# A minibinder against fructose-2,6-bisphosphatase

The target, fructose-2,6-bisphosphatase: MKKVFYMMRHGQTLFNLRRKIQGWCDSPLTDFGIEQAKAAGEYFKEIELDHLYCSTAERCSDTLEIVTDNSMPYTRLKGLKEMNFGTFEGESEDLNPDRETFETFFTKYGGESRDMCRERVVKTCHEIMEKEDHKIVLAVSHAGACLRFLEHCYDPSNLPRNAFSNCAIFKYEYEDGKFTFVEVIQRIPETK

The starting binder, 82 residues long: GLSEEEKKKYRRKIFAEARAEVFALLRELARAKNEPDEVKREILERLAKYGIFDEEEFKEILSKIGDFSKALEFIYDKLTGV

Modelled complex:
């Protein structure tokens, strides 16, 4: 029987706005981030979610609570955390190395490689969806974690560049131990 | 000059006491990645005034001036003792 898995980025945070490296460190949702989460919540109004998860980061639990109007209990999982950037946490995004170097750069500074992040996120999502009573699940996570999980199932180069906004919702089907990417859903808040 | 152990101790002190200033210079360097090498050299000279590089190390940094990722890695390794 096919199950549905939604994986979602948290709303805009202060560090997103200020362009600060934000993995295991945290900052609050902005007012716009809250509106993004409310707009994403409109998508889920007609969907009977049965289990809720998020990263242990407060930006993710805050987003999830807004999306669901805090109507259901949820479980926080360390396995859904963003990549750890080590001693670079909180520093300017201007300090990010080039794309090739980025893959492993942070491991000698107390952080993770992209592969390490991918492995734990993929493992966590399988552990969530293999549970028998899990049929339509939402997990709120982070940009890098969402991309590492998407890469497991689908070539991200087939998506438009604007697909990776805050509160973007990545829909998957789960069947026989395998995830299949379905689509990305984006709800843009009303301006004003 | 200073011994390797004395350099490590001094660099740890700089990192503990002047982190914001050092990282502001690194951010300036990152923002200058598409500028002429002379601009990048001037930023590196300001960083060097903290006394964190000997003459050989400064020459090595200059050899990496066209590749911010390599320059950042070299500087950060020296500051952290990696």
């Amino acid at each position: 029987m096919k199950k549905v898995f939604y994986m979602m980025r948290h709303g805009q945070t202060l560090f997103n706005l200020r362009r600060k490296i934000q993995g295991w460190c945290d900052s609050p949702l902005t007012d716009f981030g809250i509106e993004q989460a409310k707009a994403a919540g409109e998508y889920f109004k007609e969907i009977e979610l049965d289990h809720l998860y998020c990263s242990t980061a407060e930006r993710c639990s805050d987003t999830l609570e807004i999306v669901t109007d805090n109507s259901m209990p949820y479980t926080r999982l360390k396995g859904l955390k963003e990549m750890n950037f080590g001693t670079f946490e909180g520093e300017s995004e201007d300090l990010n190395p080039d794309r090739e170097t980025f893959e492993t750069f942070f491991t000698k500074y107390g952080g993770e490689s992209r592969d390490m992040c991918r492995e734990r996120v993929v493992k966590t999502c399988h552990e969530i969806m293999e549970k028998e009573d899990h049929k339509i699940v939402l997990a709120v996570s982070h940009a890098g974690a969402c991309l590492r999980f998407l890469e497991h199932c689908y070539d991200p180069s087939n998506l438009p560049r604007n697909a990776f906004s805050n509160c973007a919702i990545f829909k998957y089907e789960y069947e026989d131990g395998k995830f299949t990417f379905v689509e990305v859903i984006q709800r843009i808040p009303e301006t004003k | 000059g200073l011994s390797e152990e004395e350099k490590k101790k001094y660099r740890r002190k700089i990192f503990a006491e002047a982190r914001a200033e050092v990282f502001a210079l690194l951010r300036e360097l990152a923002r200058a990645k598409n500028e002429p090498d002379e601009v990048k050299r001037e930023i590196l000279e300001r960083l060097a005034k903290y006394g964190i590089f000997d003459e050989e190390e400064f020459k090595e940094i200059l050899s990496k001036i066209g590749d911010f990722s390599k320059a950042l890695e070299f500087i950060y390794d020296k500051l952290t003792g990696v």

The binder's first and fourth helices face a stretch of target loops and helices from Thr87 to Tyr109. This site mixes nonpolar and aromatic side chains (Phe88, Leu95, Pro97, Phe105, Tyr109) with charged ones (Glu91, Asp94, Asp98, Lys108). All structures and binding effects here are computed predictions, not measurements. Each step starts from the best design so far.

## Around target Asp98

Step 1. Binder Asp67, in a loop, lies close to target Asp98. What happens to binding with asparagine in place of Asp67?

Result: Predicted binding rises sharply, and the mutation is kept. Asn67 only grazes Asp98, while binder Ser69 gains a further hydrogen bond to that residue. The neutral amide probably relieves repulsion between two negative charges.

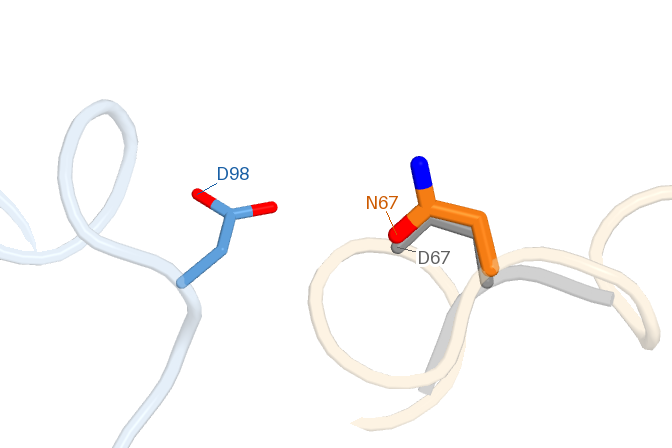
Asparagine in place of Asp67 near target Asp98, with the old side chain gray, the new one orange and the target blue. Here and below, any dashes link polar atoms that lie close in one sampled model; the text counts only contacts that most of the models share.

Step 2. Binder Ser69, on helix 4, rests against target Pro97 and Thr101 and hydrogen-bonds to Asp98's backbone and side chain. What is alanine in place of Ser69 likely to do?

Result: It is predicted to diminish binding greatly, so Ser69 stays. No reliable bound arrangement emerges, plausibly because alanine lacks the hydroxyl for those hydrogen bonds.

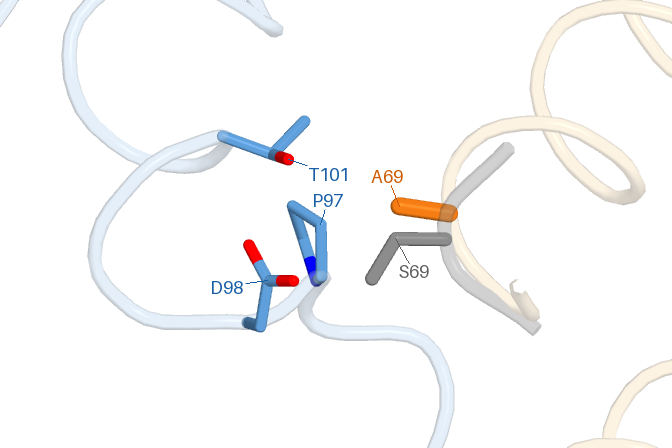
Alanine in place of Ser69, with target Pro97, Asp98 and Thr101.

## Helix 4 and the target's aromatic residues

Step 3. Binder Glu73 lies against target Phe105 and Lys108, forming a salt bridge with the lysine. Does leucine in place of Glu73 raise binding?

Result: It doesn't; modelled binding falls steeply, and Glu73 stays. Leu73 merely brushes target Thr101, and binder Ala30, Phe68 and Ser69 lose their packing against Asp94, Leu95 and Pro97, respectively. The salt bridge may help seat the whole binder.

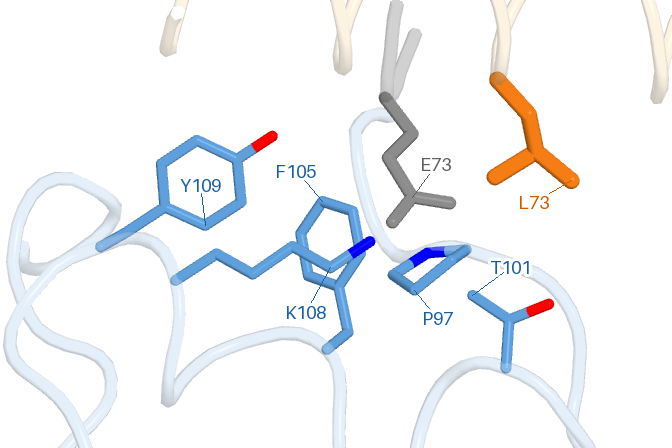
Leucine in place of Glu73, with target Pro97, Thr101, Phe105, Lys108 and Tyr109.

Step 4. Binder Tyr76 hydrogen-bonds to target Thr87 and nestles against Phe88 and Tyr109. What happens with glutamine in place of Tyr76?

Result: Binding is expected to drop a long way, and the mutation is set aside. The binder cannot be placed with confidence. A polar amide is probably a poor partner for the two aromatic rings.

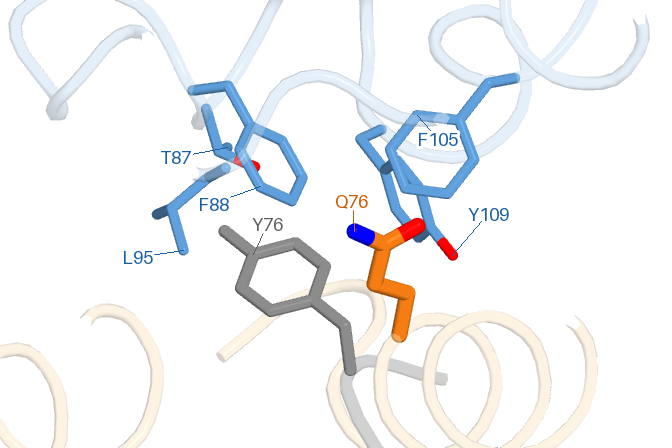
Glutamine in place of Tyr76, overlaid on the earlier pose, with target Thr87, Phe88 and Tyr109.

## Helix 1 beside target Asp94 and Leu95

Step 5. Binder Phe23 presses against target Phe88, Glu91 and Leu95. What is arginine in place of Phe23 likely to do?

Result: It greatly weakens predicted binding, so Phe23 stays. No convincing complex forms in the model. Although arginine could pair with Glu91, its charge likely suits Phe88 and Leu95 poorly.

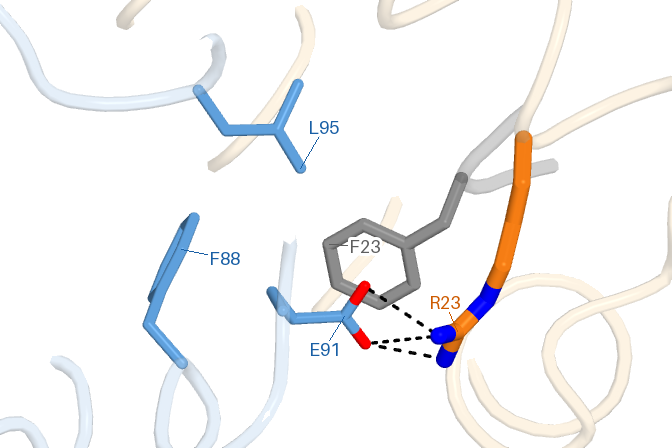
Arginine in place of Phe23, with target Phe88, Glu91 and Leu95.

Step 6. Binder Leu26 makes only glancing contact with target Leu95. Does tyrosine in place of Leu26 raise binding?

Result: No, computed binding is much lower, the pose is uncertain, and Leu26 stays. So faint a contact explains little, though the larger, more polar side chain may disturb the binder's own packing.

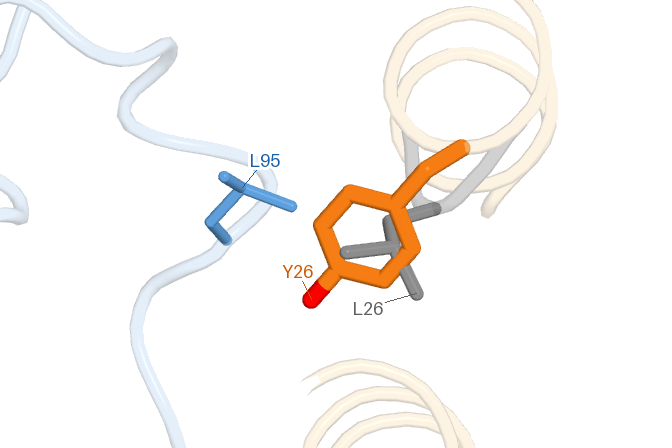
Tyrosine in place of Leu26, with target Leu95.

Step 7. Binder Ala30 sits against target Asp94. What happens with leucine in place of Ala30?

Result: Predicted binding goes far down, leaving no dependable pose, and Ala30 stays. A branched, greasy side chain may fit badly beside the aspartate.

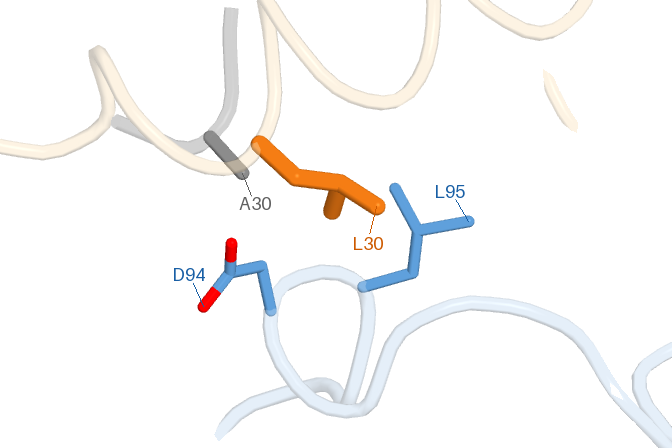
Leucine in place of Ala30, overlaid on the earlier pose, with target Asp94 and Leu95.

## Polar and nonpolar contacts across both helices

Step 8. Binder Arg27 lies along target Ser92 and Asp94, while Ser69 touches Pro97 and Thr101 and hydrogen-bonds to Asp98. What are methionine in place of Arg27 and aspartate in place of Ser69 likely to do together?

Result: They are expected to diminish binding severely, and neither is kept. The bound geometry is unresolved. Removing a positive charge near Asp94 and adding a negative one near Asp98 could each hurt, but their effects cannot be separated.

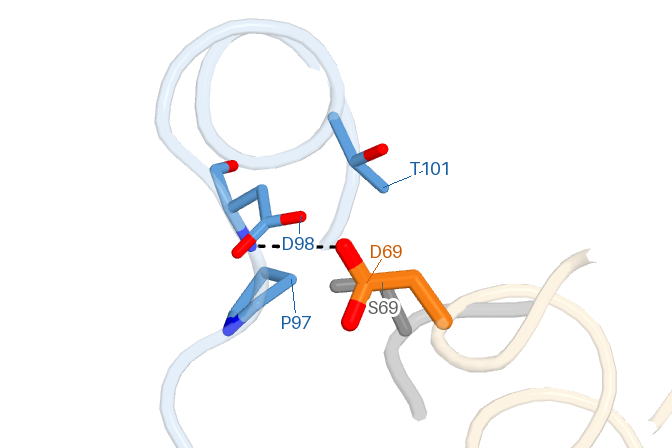
Aspartate in place of Ser69, with target Pro97, Asp98 and Thr101.

Step 9. Binder Asp77 forms a salt bridge with target Lys108 and a hydrogen bond with Tyr109. Does tryptophan in place of Asp77 raise binding?

Result: It doesn't; predicted binding is far weaker, and Asp77 stays. The model offers no trustworthy placement, probably because the bulky, uncharged ring cannot replace the carboxylate's interactions.

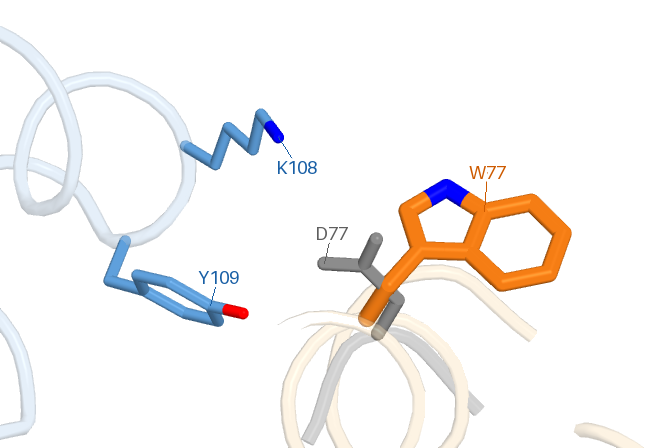
Tryptophan in place of Asp77, with target Lys108 and Tyr109.

Step 10. The ring of binder Phe23 meets target Phe88, Glu91 and Leu95. What happens with asparagine in place of Phe23?

Result: Modelled binding falls heavily, without a credible pose, so Phe23 remains. A long charged residue and a short neutral one both fare badly here, suggesting that nonpolar surface matters.

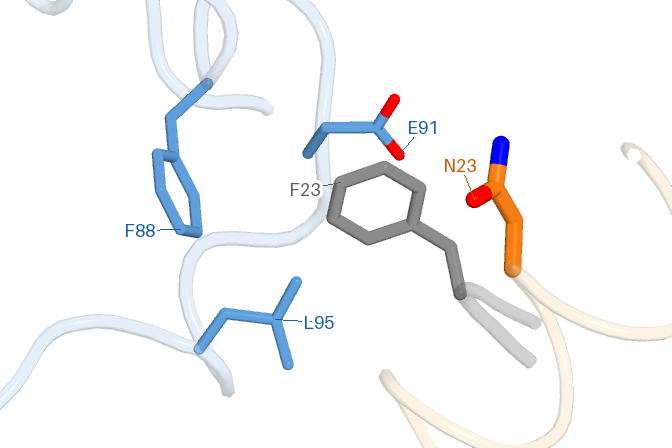
Asparagine in place of Phe23, overlaid on the earlier pose, with target Phe88, Glu91 and Leu95.

Step 11. Binder Arg19 hydrogen-bonds to the backbone of target Thr87 and forms a salt bridge with Glu91. Binder Ser69 meets Pro97, Asp98 and Thr101. What are histidine in place of Arg19 and asparagine in place of Ser69 likely to do?

Result: Together they cut predicted binding sharply, and both are dropped. His19 hydrogen-bonds to Glu91, but the salt bridge and the Thr87 bond are gone. Asn69 keeps both hydrogen bonds and touches Pro97 and Asp98, though not Thr101, and binder Glu73 loses contact with Phe105. Histidine's shorter reach and weaker charge may matter, but neither mutation is tested alone.

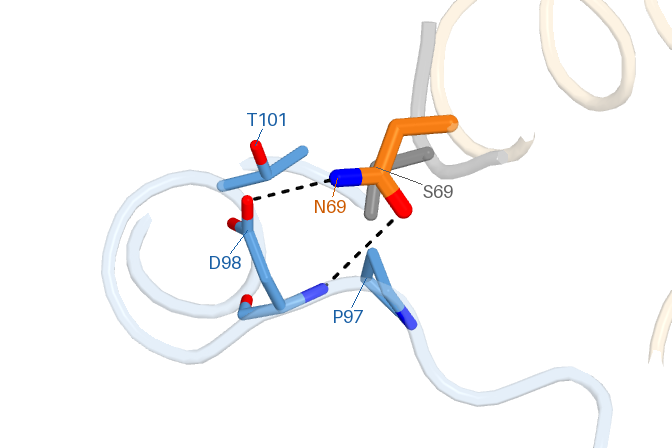
Asparagine in place of Ser69, with target Pro97, Asp98 and Thr101.

Step 12. Binder Leu26 just reaches target Leu95. Does aspartate in place of Leu26 raise binding?

Result: No, binding is computed to be much poorer, with no clear docking arrangement, and Leu26 remains. Target contacts again explain little. Like tyrosine, aspartate may upset nonpolar packing that supports the binding face.

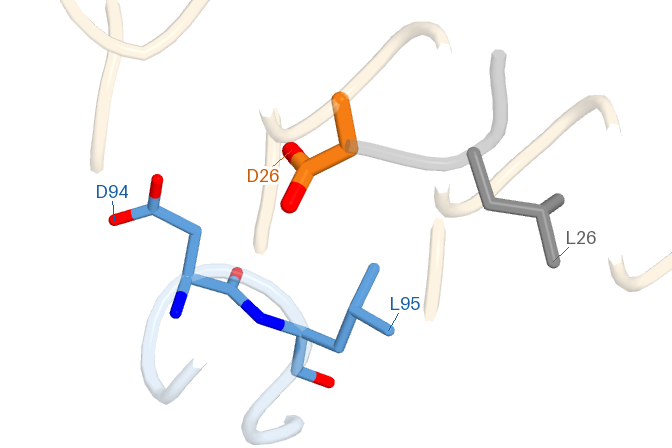
Aspartate in place of Leu26, overlaid on the earlier pose, with target Asp94 and Leu95.

## Near target Phe88, Tyr109 and Asp94

Step 13. Binder Tyr76 contacts target Phe88 and Tyr109 and hydrogen-bonds to Thr87. What happens with valine in place of Tyr76?

Result: Predicted binding goes up, making this the best design so far. Val76 gives up the hydrogen bond but still meets both rings. Binder Phe15 now touches target Thr87, binder Asp77 packs against Lys108, and the backbone of binder Glu73 hydrogen-bonds to Tyr109. A smaller side chain that, unlike glutamine, is nonpolar may let its neighbors settle closer.

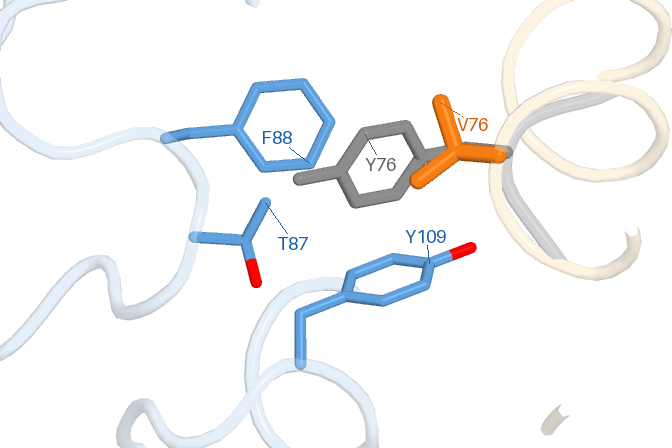
Valine in place of Tyr76, with target Thr87, Phe88 and Tyr109.

Step 14. Binder Val22 has no consistent target contact, while Val76 touches target Phe88 and Tyr109. What are isoleucine in place of Val22 and methionine in place of Val76 likely to do?

Result: They are predicted to enhance binding, and both are kept. Ile22 likewise makes no lasting target contact, Met76 meets the same rings, and binder Asp77 loses its packing against Lys108 but keeps the salt bridge. Flexible methionine may fit the rings better, or isoleucine may firm up the binder; either could account for the gain.

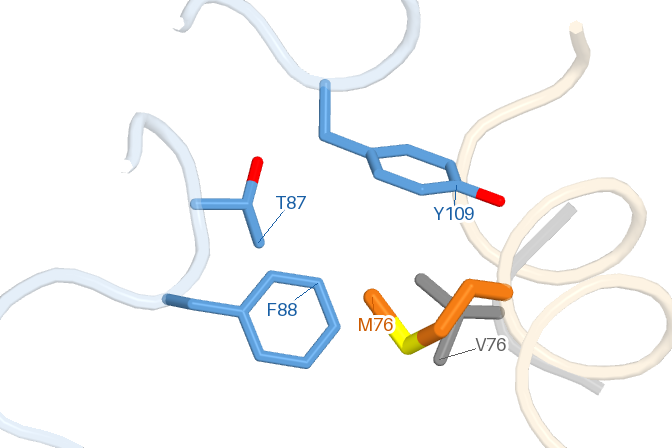
Methionine in place of Val76, with target Thr87, Phe88 and Tyr109.

Step 15. Binder Ala30 still rests against target Asp94. Does phenylalanine in place of Ala30 raise binding?

Result: It doesn't; it lowers predicted binding, and Ala30 stays. Phe30 still touches Asp94, but binder Ser69 loses contact with Thr101. Extra bulk may shift the binder, although the smaller leucine fares worse, so size alone is not the explanation.

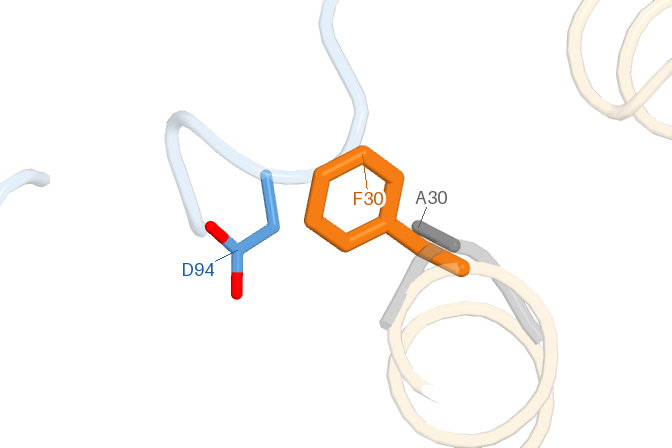
Phenylalanine in place of Ala30, with target Asp94.

## The whole interface

The best design overall comes from step 14. It carries Ile22, Asn67 and Met76, has a confidently modelled interface, and is predicted to bind far better than the start.

Its sequence: GLSEEEKKKYRRKIFAEARAEIFALLRELARAKNEPDEVKREILERLAKYGIFDEEEFKEILSKIGNFSKALEFIMDKLTGV

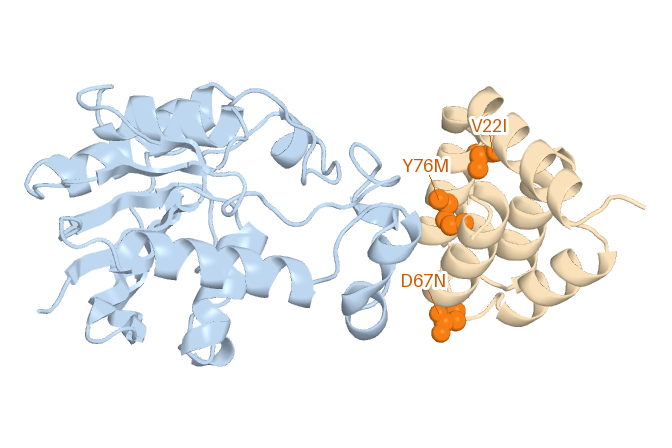
The final complex, with the target pale blue, the binder pale orange and side chains that differ from the start as orange spheres.

What does this target want from a binder? The predictions favor a nonpolar center, with binder Phe23, Phe68, Leu72 and residue 76 covering target Phe88, Leu95, Phe105 and Tyr109. At position 76 they prefer valine to tyrosine, and methionine paired with Ile22 most of all.

Around that center they favor complementary polar groups: binder Arg19 against target Glu91, binder Arg27 and Arg31 against Asp94, and binder Glu73 and Asp77 against Lys108 and Tyr109. Beside target Asp98, they favor neutral Asn67 and the small hydroxyl side chain of Ser69.

They also favor keeping binder Leu26 and Ala30. They disfavor a negative charge at 67, loss of the hydroxyl at 69, polar replacements at 23, glutamine at 76, larger nonpolar residues at 30, and hydrophobic substitutes for the acids facing Lys108.